A nanobody against a chemoreceptor zinc-binding domain

The starting design is a 114-residue nanobody that sits against a helical face of a chemoreceptor zinc-binding domain-containing protein from a Paracoccaceae bacterium. All structures and binding outcomes described here are computational predictions, and none has been measured.

Target sequence: MEQFDRQDLDVQIQQALGTHGALKHKLRDAVENGRLPRPAHAIATDCACKFGKWLHHLKSDQSVARSPHYRAVVNAHSGFHRAAGRVARLVEDGRPDRAAEMLNELGYRQASDVLMAEMQAWRRSI

Starting nanobody: QVQLVESGGGLVQAGGSLRLSCAASGSIFSTNAVGWYRQAPGKQRELVAAIASTGLTNYADSVKGRFTLSRDNAKNTVYLQMNSLKPEDTAVYYCNVMYGGDYWGQGTQVTVSS

Here is the predicted structure of the unmutated complex.
């Protein structure tokens, strides 16, 4: 069982905050262009992204896995990918105007805001 | 397994107030965001208010300024205070976790008469 390094954990979360912002921009661009860079099911799958794989790896560290902050981020990350996947599905189905509306609806906004807030709260706890 | 129970609905005249409760078994709210949804007859269920495990709240434009979410972690309960109620708020109200609950309870009926 490897101990996590608090500085490395903080750096990884900080990088994930940037990656989250970049994914939001890429999704918005895809909606505007009517073209996805990847299939919608891949966008919906949290364990396929770099941050998701890193979160899965941390599950083997009991001190991290028991953290309510870690668990909240895992849940919020999964929720964001599902919300992003729903937007992406509309683009795939030829409904980019409806996809643009969904980006502004409470369900997507909350999924994005919650993930940001939970990652920042996790940083503060370490 | 997670179980959420809604309560506090009723009949109220326009301009009145109600407070809905969402009680959970276990400590689900410390690791999950929770949403209040409503469904009027013949309409799709819509999210109207949400509270993150951090306490961050967001509201649909149609209820902003009239509805307020709060949380009591000691009781593992989320409250939706609904003020200045309008007939358009008439619906069955549900609470659920934001990210993947396929289970919906019976909800609590809110009826606002003119």
């Amino acid at each position: 069982m490897e101990q996590f390094d608090r500085q490395d954990l903080d750096v990884q979360i900080q990088q994930a905050l940037g990656t989250h912002g970049a994914l939001k921009h890429k999704l918005r661009d895809a909606v505007e262009n009517g073209r996805l860079p990847r299939p919608a099911h891949a966008i919906a799958t949290d364990c396929a992204c770099k941050f998701g794989k890193w979160l899965h790896h941390l599950k083997s560290d009991q001190s991290v896995a028991r953290s309510p902050h870690y668990r909240a981020v895992v849940n919020a990350h999964s929720g964001f990918h599902r919300a992003a996947g729903r937007v992406a599905r509309l683009v795939e189905d030829g409904r980019p105007d409806r996809a643009a509306e969904m980006l502004n609806e409470l369900g997507y906004r909350q999924a994005s805001d919650v993930l940001m807030a939970e990652m920042q709260a996790w940083r503060r706890s370490i | 397994q997670v179980q959420l129970v809604e309560s506090g609905g009723g009949l109220v005249q326009a301009g009145g107030s109600l407070r809905l409760s969402c009680a959970a078994s276990g400590s689900i709210f410390s690791t999950n965001a929770v949403g209040w949804y409503r469904q009027a007859p013949g309409k799709q269920r819509e999210l109207v208010a949400a509270i993150a495990s951090t306490g961050l709240t967001n509201y649909a434009d149609s209820v902003k300024g009239r509805f307020t979410l709060s949380r009591d972690n000691a009781k593992n309960t989320v409250y939706l205070q609904m003020n200045s109620l309008k007939p358009e708020d008439t619906a069955v109200y549900y609470c659920n976790v934001m990210y993947g609950g396929d289970y919906w309870g019976q909800g609590t009926q809110v009826t606002v008469s003119s």

Residues are numbered sequentially along each chain, not by an antibody scheme. In CDR1, T31 lies against target P68 and R71, the T31 backbone and N32 hydrogen-bond to target N75, and A33 meets target V114. In CDR2, A50 and N58 engage target Q110, A52 rests on target V114, S53 and T54 gather at target E118, and L56 touches target D113. In CDR3, M98 leans on target Q110, while Y99 covers target A76, G79 and A111 and bonds through its backbone to target R82. Framework L47 contacts target L106.

The first mutant combines A to I at position 52, N to F at position 58 and Y to I at position 99. Predicted binding is greatly reduced. No reliable placement on the target emerges, so there are no new contacts to explain the loss, and no single replacement can be blamed. The starting design remains the current lead.

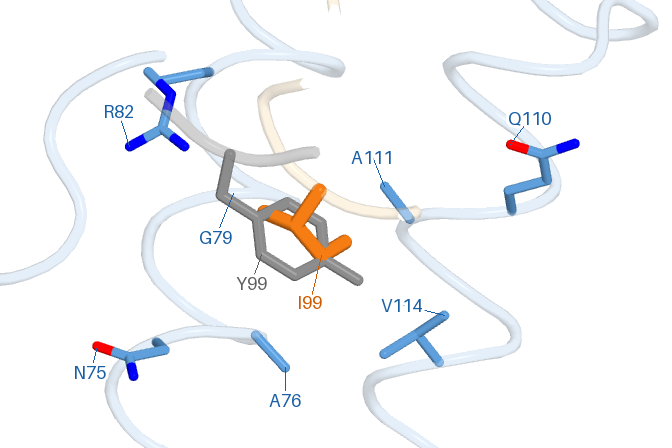
Y to I at position 99 near target A76, G79, R82 and A111, with the old side chain gray, the new one orange and target residues blue. Dashes in these pictures mark polar contacts in a single prediction; the text goes by what most predictions agree on, which may be fewer bonds.

The next mutant has A to Q at position 33, L to I at position 56 and Y to F at position 99. It is a better predicted binder. Q33 stays against target V114, while I56 leaves target D113 for V114 and forms a backbone hydrogen bond to target Q110. F99 keeps the backbone bond to target R82, and its ring, now without a hydroxyl, lies across target G79, R82, A83 and A111. The small glycine and alanine residues plausibly leave a shallow bed for a nonpolar ring. The gain comes despite lost contacts at target P68, A117 and E118, and belongs to the replacements as a group. All three enter the current lead.

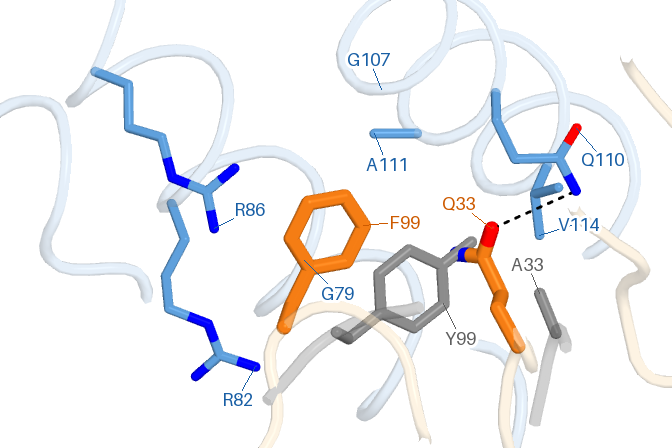
Y to F at position 99 and A to Q at position 33, with target G79, R82, Q110, A111 and V114.

Replacing Q with T at position 33 is predicted to be harmless, though no help. The shorter side chain touches target Q110 instead of V114, and binder I56 also loses target V114. The new contact may offset those lost. The current lead keeps Q33.

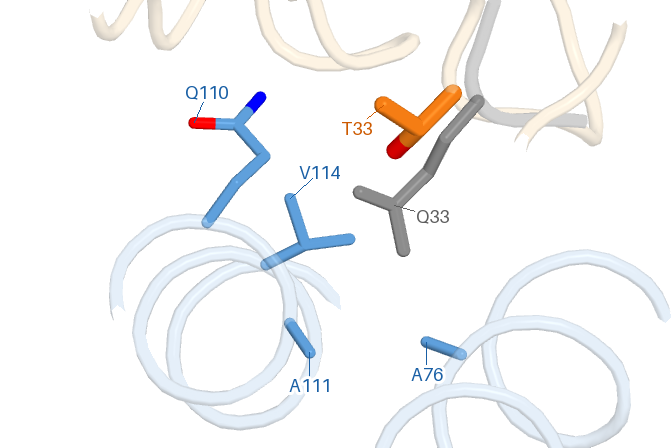
Q to T at position 33, with target A76, Q110, A111 and V114.

With N to G at position 58, predicted affinity rises. N58 in the current lead rests against target L106 and hydrogen-bonds to target Q110 and D113, whereas glycine only grazes L106 and Q110. Packing of binder I56 against target V114 and of binder F99 against target R82 also lapses, so the contacts do not explain the gain. Perhaps asparagine crowds this spot, or its bonds fail to repay the cost of stripping water from its amide. G58 is carried forward.

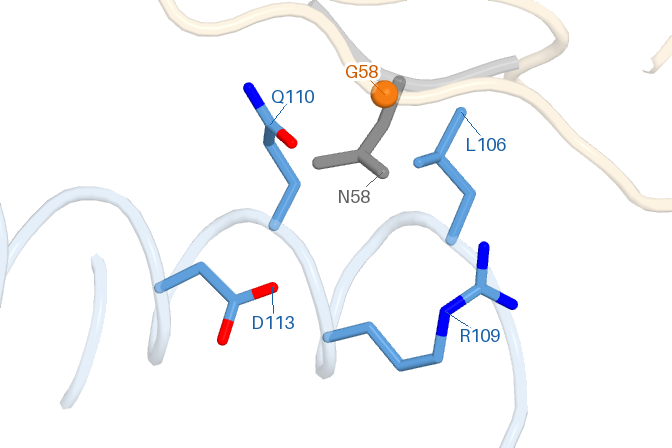
N to G at position 58, with target L106, R109, Q110 and D113.

Y to V at position 59 leaves predicted binding essentially unchanged. Either residue bonds to target R109 through its backbone, which probably explains why the ring is dispensable. Binder F99 regains its packing against target R82, and binder K64 no longer sits near the like charge of target R109, yet no net benefit appears. Y59 stays.

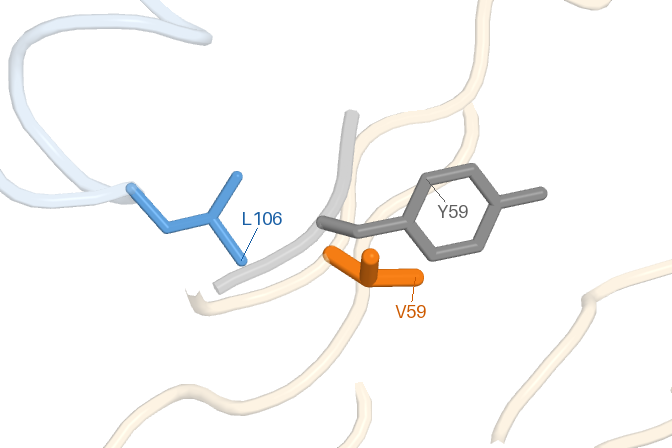
Y to V at position 59, with target L106.

T to D at position 31 is predicted to be helpful. The backbone hydrogen bond to target N75 survives, and the new carboxylate forms a salt bridge with target R71, which neutral threonine cannot do. That charge pairing is the likeliest source of the gain, although other contacts shift too. Binder T54 takes over from S53 in bonding to target E118, and binder I56 and F99 settle back against target V114 and R82, respectively. This mutant becomes the current lead.

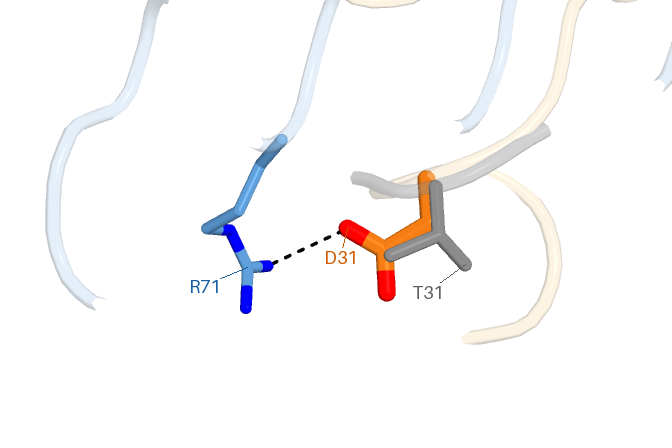
T to D at position 31 beside target R71, with the old binder laid onto the new pose.

On changing G to N at position 58, predicted affinity falls sharply. Glycine in the current lead makes a backbone hydrogen bond to target Q110. The restored asparagine presses against target L106 and Q110 and bonds to target Q110 and D113, while binder T54 loses its packing against target E118. As in the earlier comparison, the residue with richer contacts fares worse, suggesting that an unobstructed backbone matters more here. G58 is retained.

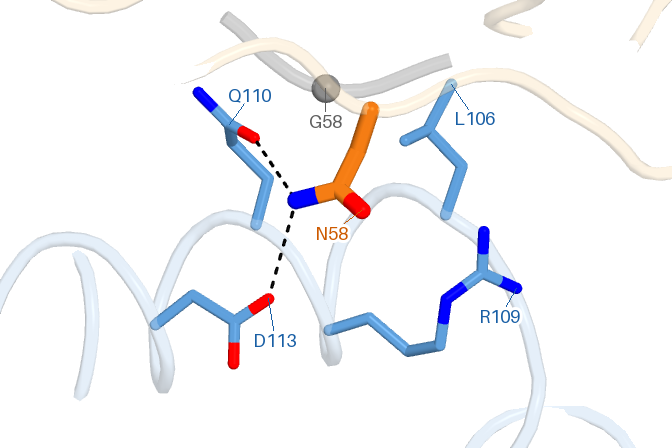
G to N at position 58, with target L106, R109, Q110 and D113.

The mutant with I to L at position 51 is a much poorer predicted binder. Both isomers only brush target Q110, but with leucine, binder Q33 parts from target V114 and binder M98 from target Q110. The effect therefore seems indirect: the beta-branched isoleucine may support the shape of the binding surface from within. The current lead keeps I51.

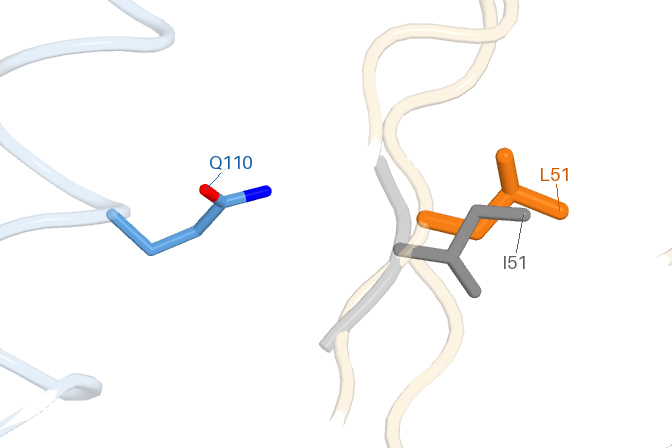
I to L at position 51, with target Q110.

Another mutant joins N to Q at position 32, A to W at position 52 and S to T at position 53. Predicted binding is strongly reduced. Q32 loses a faint contact with target N75, and T53 picks one up. Where A52 touches only target V114, tryptophan spreads over target A76, Q110, A111 and V114. Meanwhile binder Q33 loses target Q110 and V114, and binder A50 loses target Q110. The large ring may displace its neighbors, though its effect is not isolated. None of the replacements is kept.

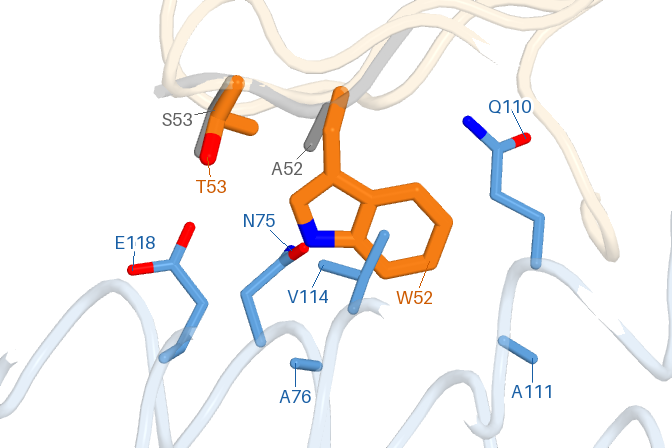
A to W at position 52 and S to T at position 53, with target N75, A76, Q110, A111 and V114.

T to V at position 54 is predicted to be very harmful. Valine has nearly the shape of threonine and still lies against target E118, but it has no hydroxyl to bond with the carboxylate. Binder S53 bonds to that glutamate instead, and binder I56 slips off target V114. The hydroxyl thus appears to matter specifically at position 54, and threonine stays.

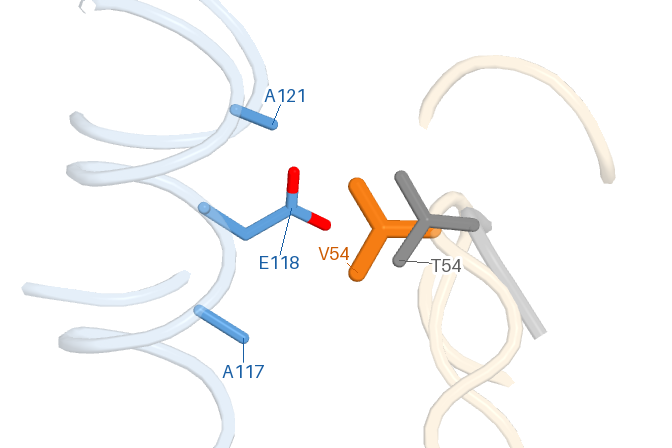
T to V at position 54 near target A117, E118 and A121, with the old binder laid onto the new pose.

When D to A at position 31, Q to N at position 33 and T to G at position 54 are made together, predicted affinity falls steeply. Each replacement shortens a side chain. A31 gives up the salt bridge to target R71 and the backbone bond to target N75, N33 no longer holds target Q110 or V114, and G54 scarcely reaches target E118. Binder F99 also loses target A111. The damage cannot be apportioned, and the current lead stands.

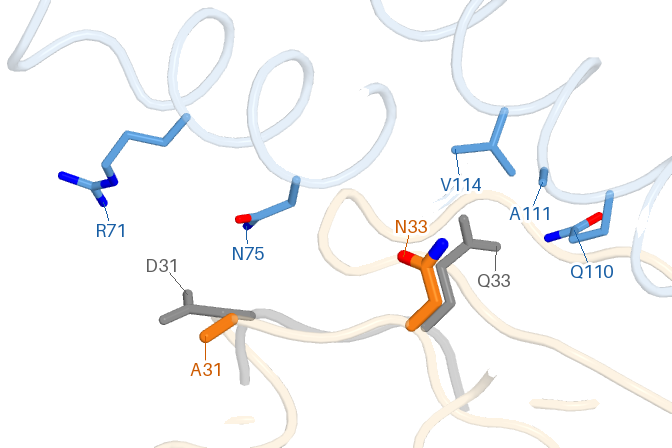
Q to N at position 33 and D to A at position 31, with target R71, N75, Q110 and V114.

Combining I to V at position 51, T to I at position 57 and G to F at position 58 gives a far poorer predicted binder. In the current lead, I51 and T57 only skim target Q110, while G58 bonds to it. The mutant has no dependable modelled arrangement, so its contacts are unknown. Crowding by phenylalanine would fit the other results at position 58, but remains a conjecture. All three replacements are dropped.

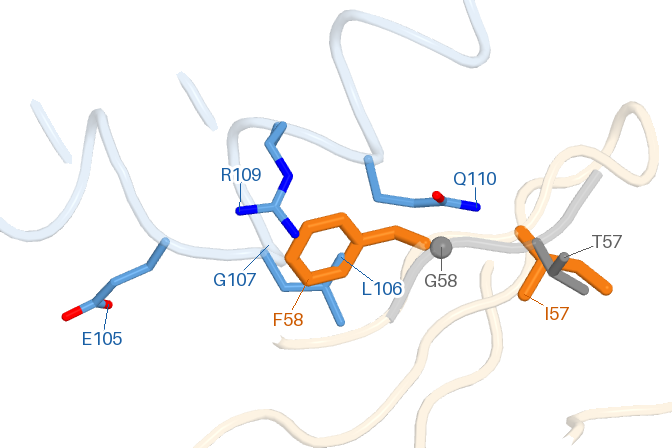
G to F at position 58 and T to I at position 57 near target L106, R109 and Q110, with the mutant laid onto the earlier design's pose.

Predicted binding is reduced by I to L at position 56. The backbone bond to target Q110 persists, but the contact with target V114 disappears. Isoleucine branches closer to the backbone, which may put its nonpolar surface within better reach of that valine. This supports a contribution from I56 to the earlier triple replacement, and it is kept.

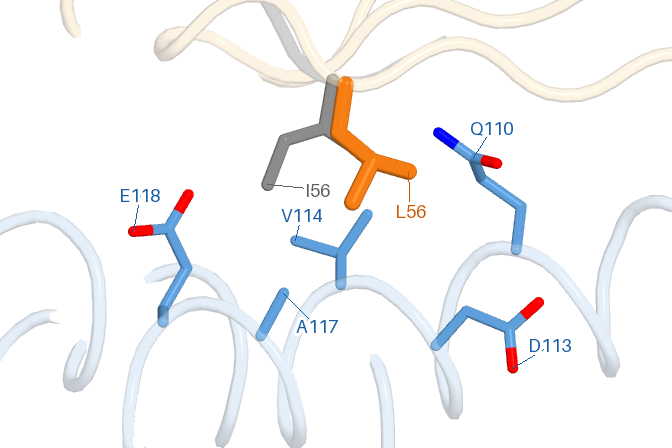
I to L at position 56, with target Q110, D113, V114 and A117.

F to Q at position 99 is predicted to be highly harmful. Glutamine still touches target R82 and finds a hydrogen bond to the backbone of target N75, but it gives up target G79 and A111 and the backbone bond to R82. Binder Q33 and M98 also lose their packing against target V114 and Q110, respectively. A flexible polar chain seems a poor substitute for a flat ring on this patch, and F99 remains.

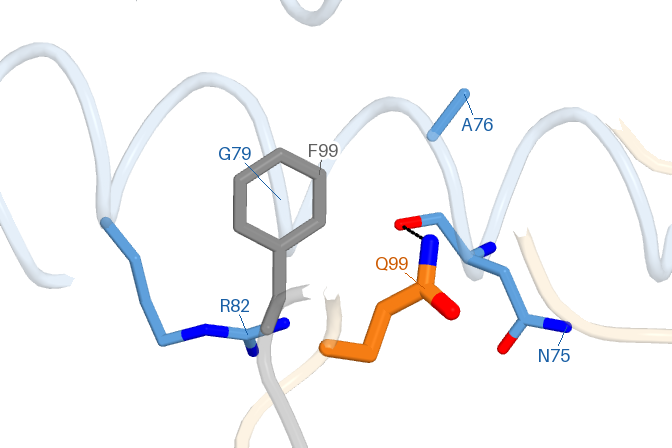
F to Q at position 99 near target N75, A76, G79 and R82, with the old binder laid onto the new pose.

For the mutant bearing D to M at position 31, I to V at position 51 and S to K at position 53, predicted affinity falls a long way. None of the new residues keeps a consistent hold on the target, and the salt bridge to target R71 is gone. Binder Q33 loses target V114, while binder G58 and M98 lose their respective bond and packing with target Q110. The charge changes and altered support at position 51 could each contribute. The current lead is unchanged.

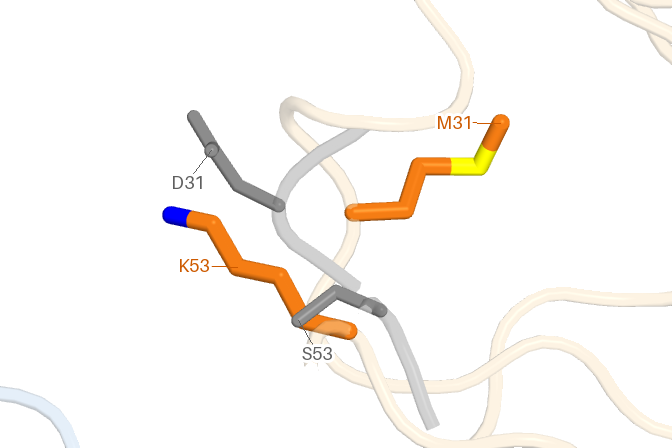
D to M at position 31 and S to K at position 53, with the old binder laid onto the new pose and no target residue near enough to be drawn.

With Q to R at position 33, predicted binding is severely reduced. Glutamine hydrogen-bonds to target Q110 and rests against target V114, whereas the arginine mutant cannot be placed with confidence. Since threonine is tolerated here in an earlier lead, the length or charge of arginine is a likelier cause than the absence of glutamine alone. Q33 is retained.

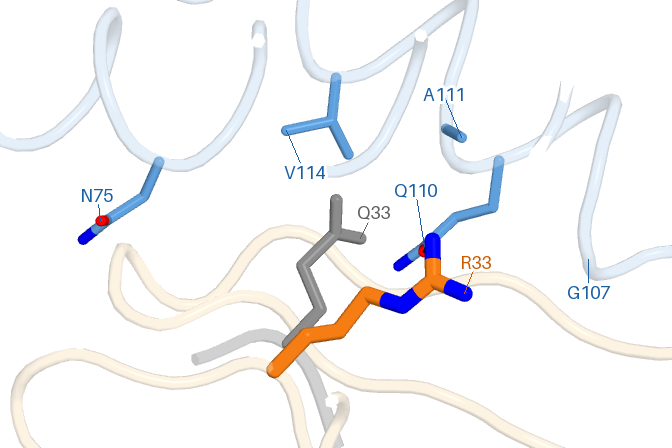
Q to R at position 33, with target N75, Q110, A111 and V114.

The best design overall is the lead established by T to D at position 31, which also carries Q33, I56, G58 and F99. It is a far better predicted binder than the start, although its modelled interface is only moderately confident.

Final nanobody: QVQLVESGGGLVQAGGSLRLSCAASGSIFSDNQVGWYRQAPGKQRELVAAIASTGITGYADSVKGRFTLSRDNAKNTVYLQMNSLKPEDTAVYYCNVMFGGDYWGQGTQVTVSS

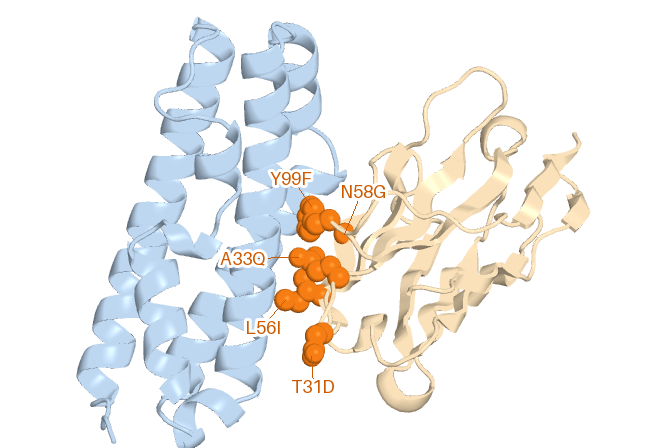
The whole final complex, with the target pale blue, the binder pale orange and the side chains that differ from the start as orange spheres.

The predictions favor a binder that closes around target Q110 and V114, here through Q33, A50, A52, I56, G58 and M98. Within that group, they prefer glycine to asparagine at position 58 and isoleucine to leucine at position 56, and accept glutamine or threonine at position 33. Around it, they favor a phenylalanine ring at position 99 over target G79, R82 and A111, an acidic side chain at position 31 facing target R71, and a hydroxyl at position 54 for target E118, with I51 as apparent internal support. They argue against arginine at position 33, leucine at 51, valine at 54 and glutamine at 99. Bulky side chains at positions 52 and 58 also look best avoided, though that evidence comes only from mutants with several replacements.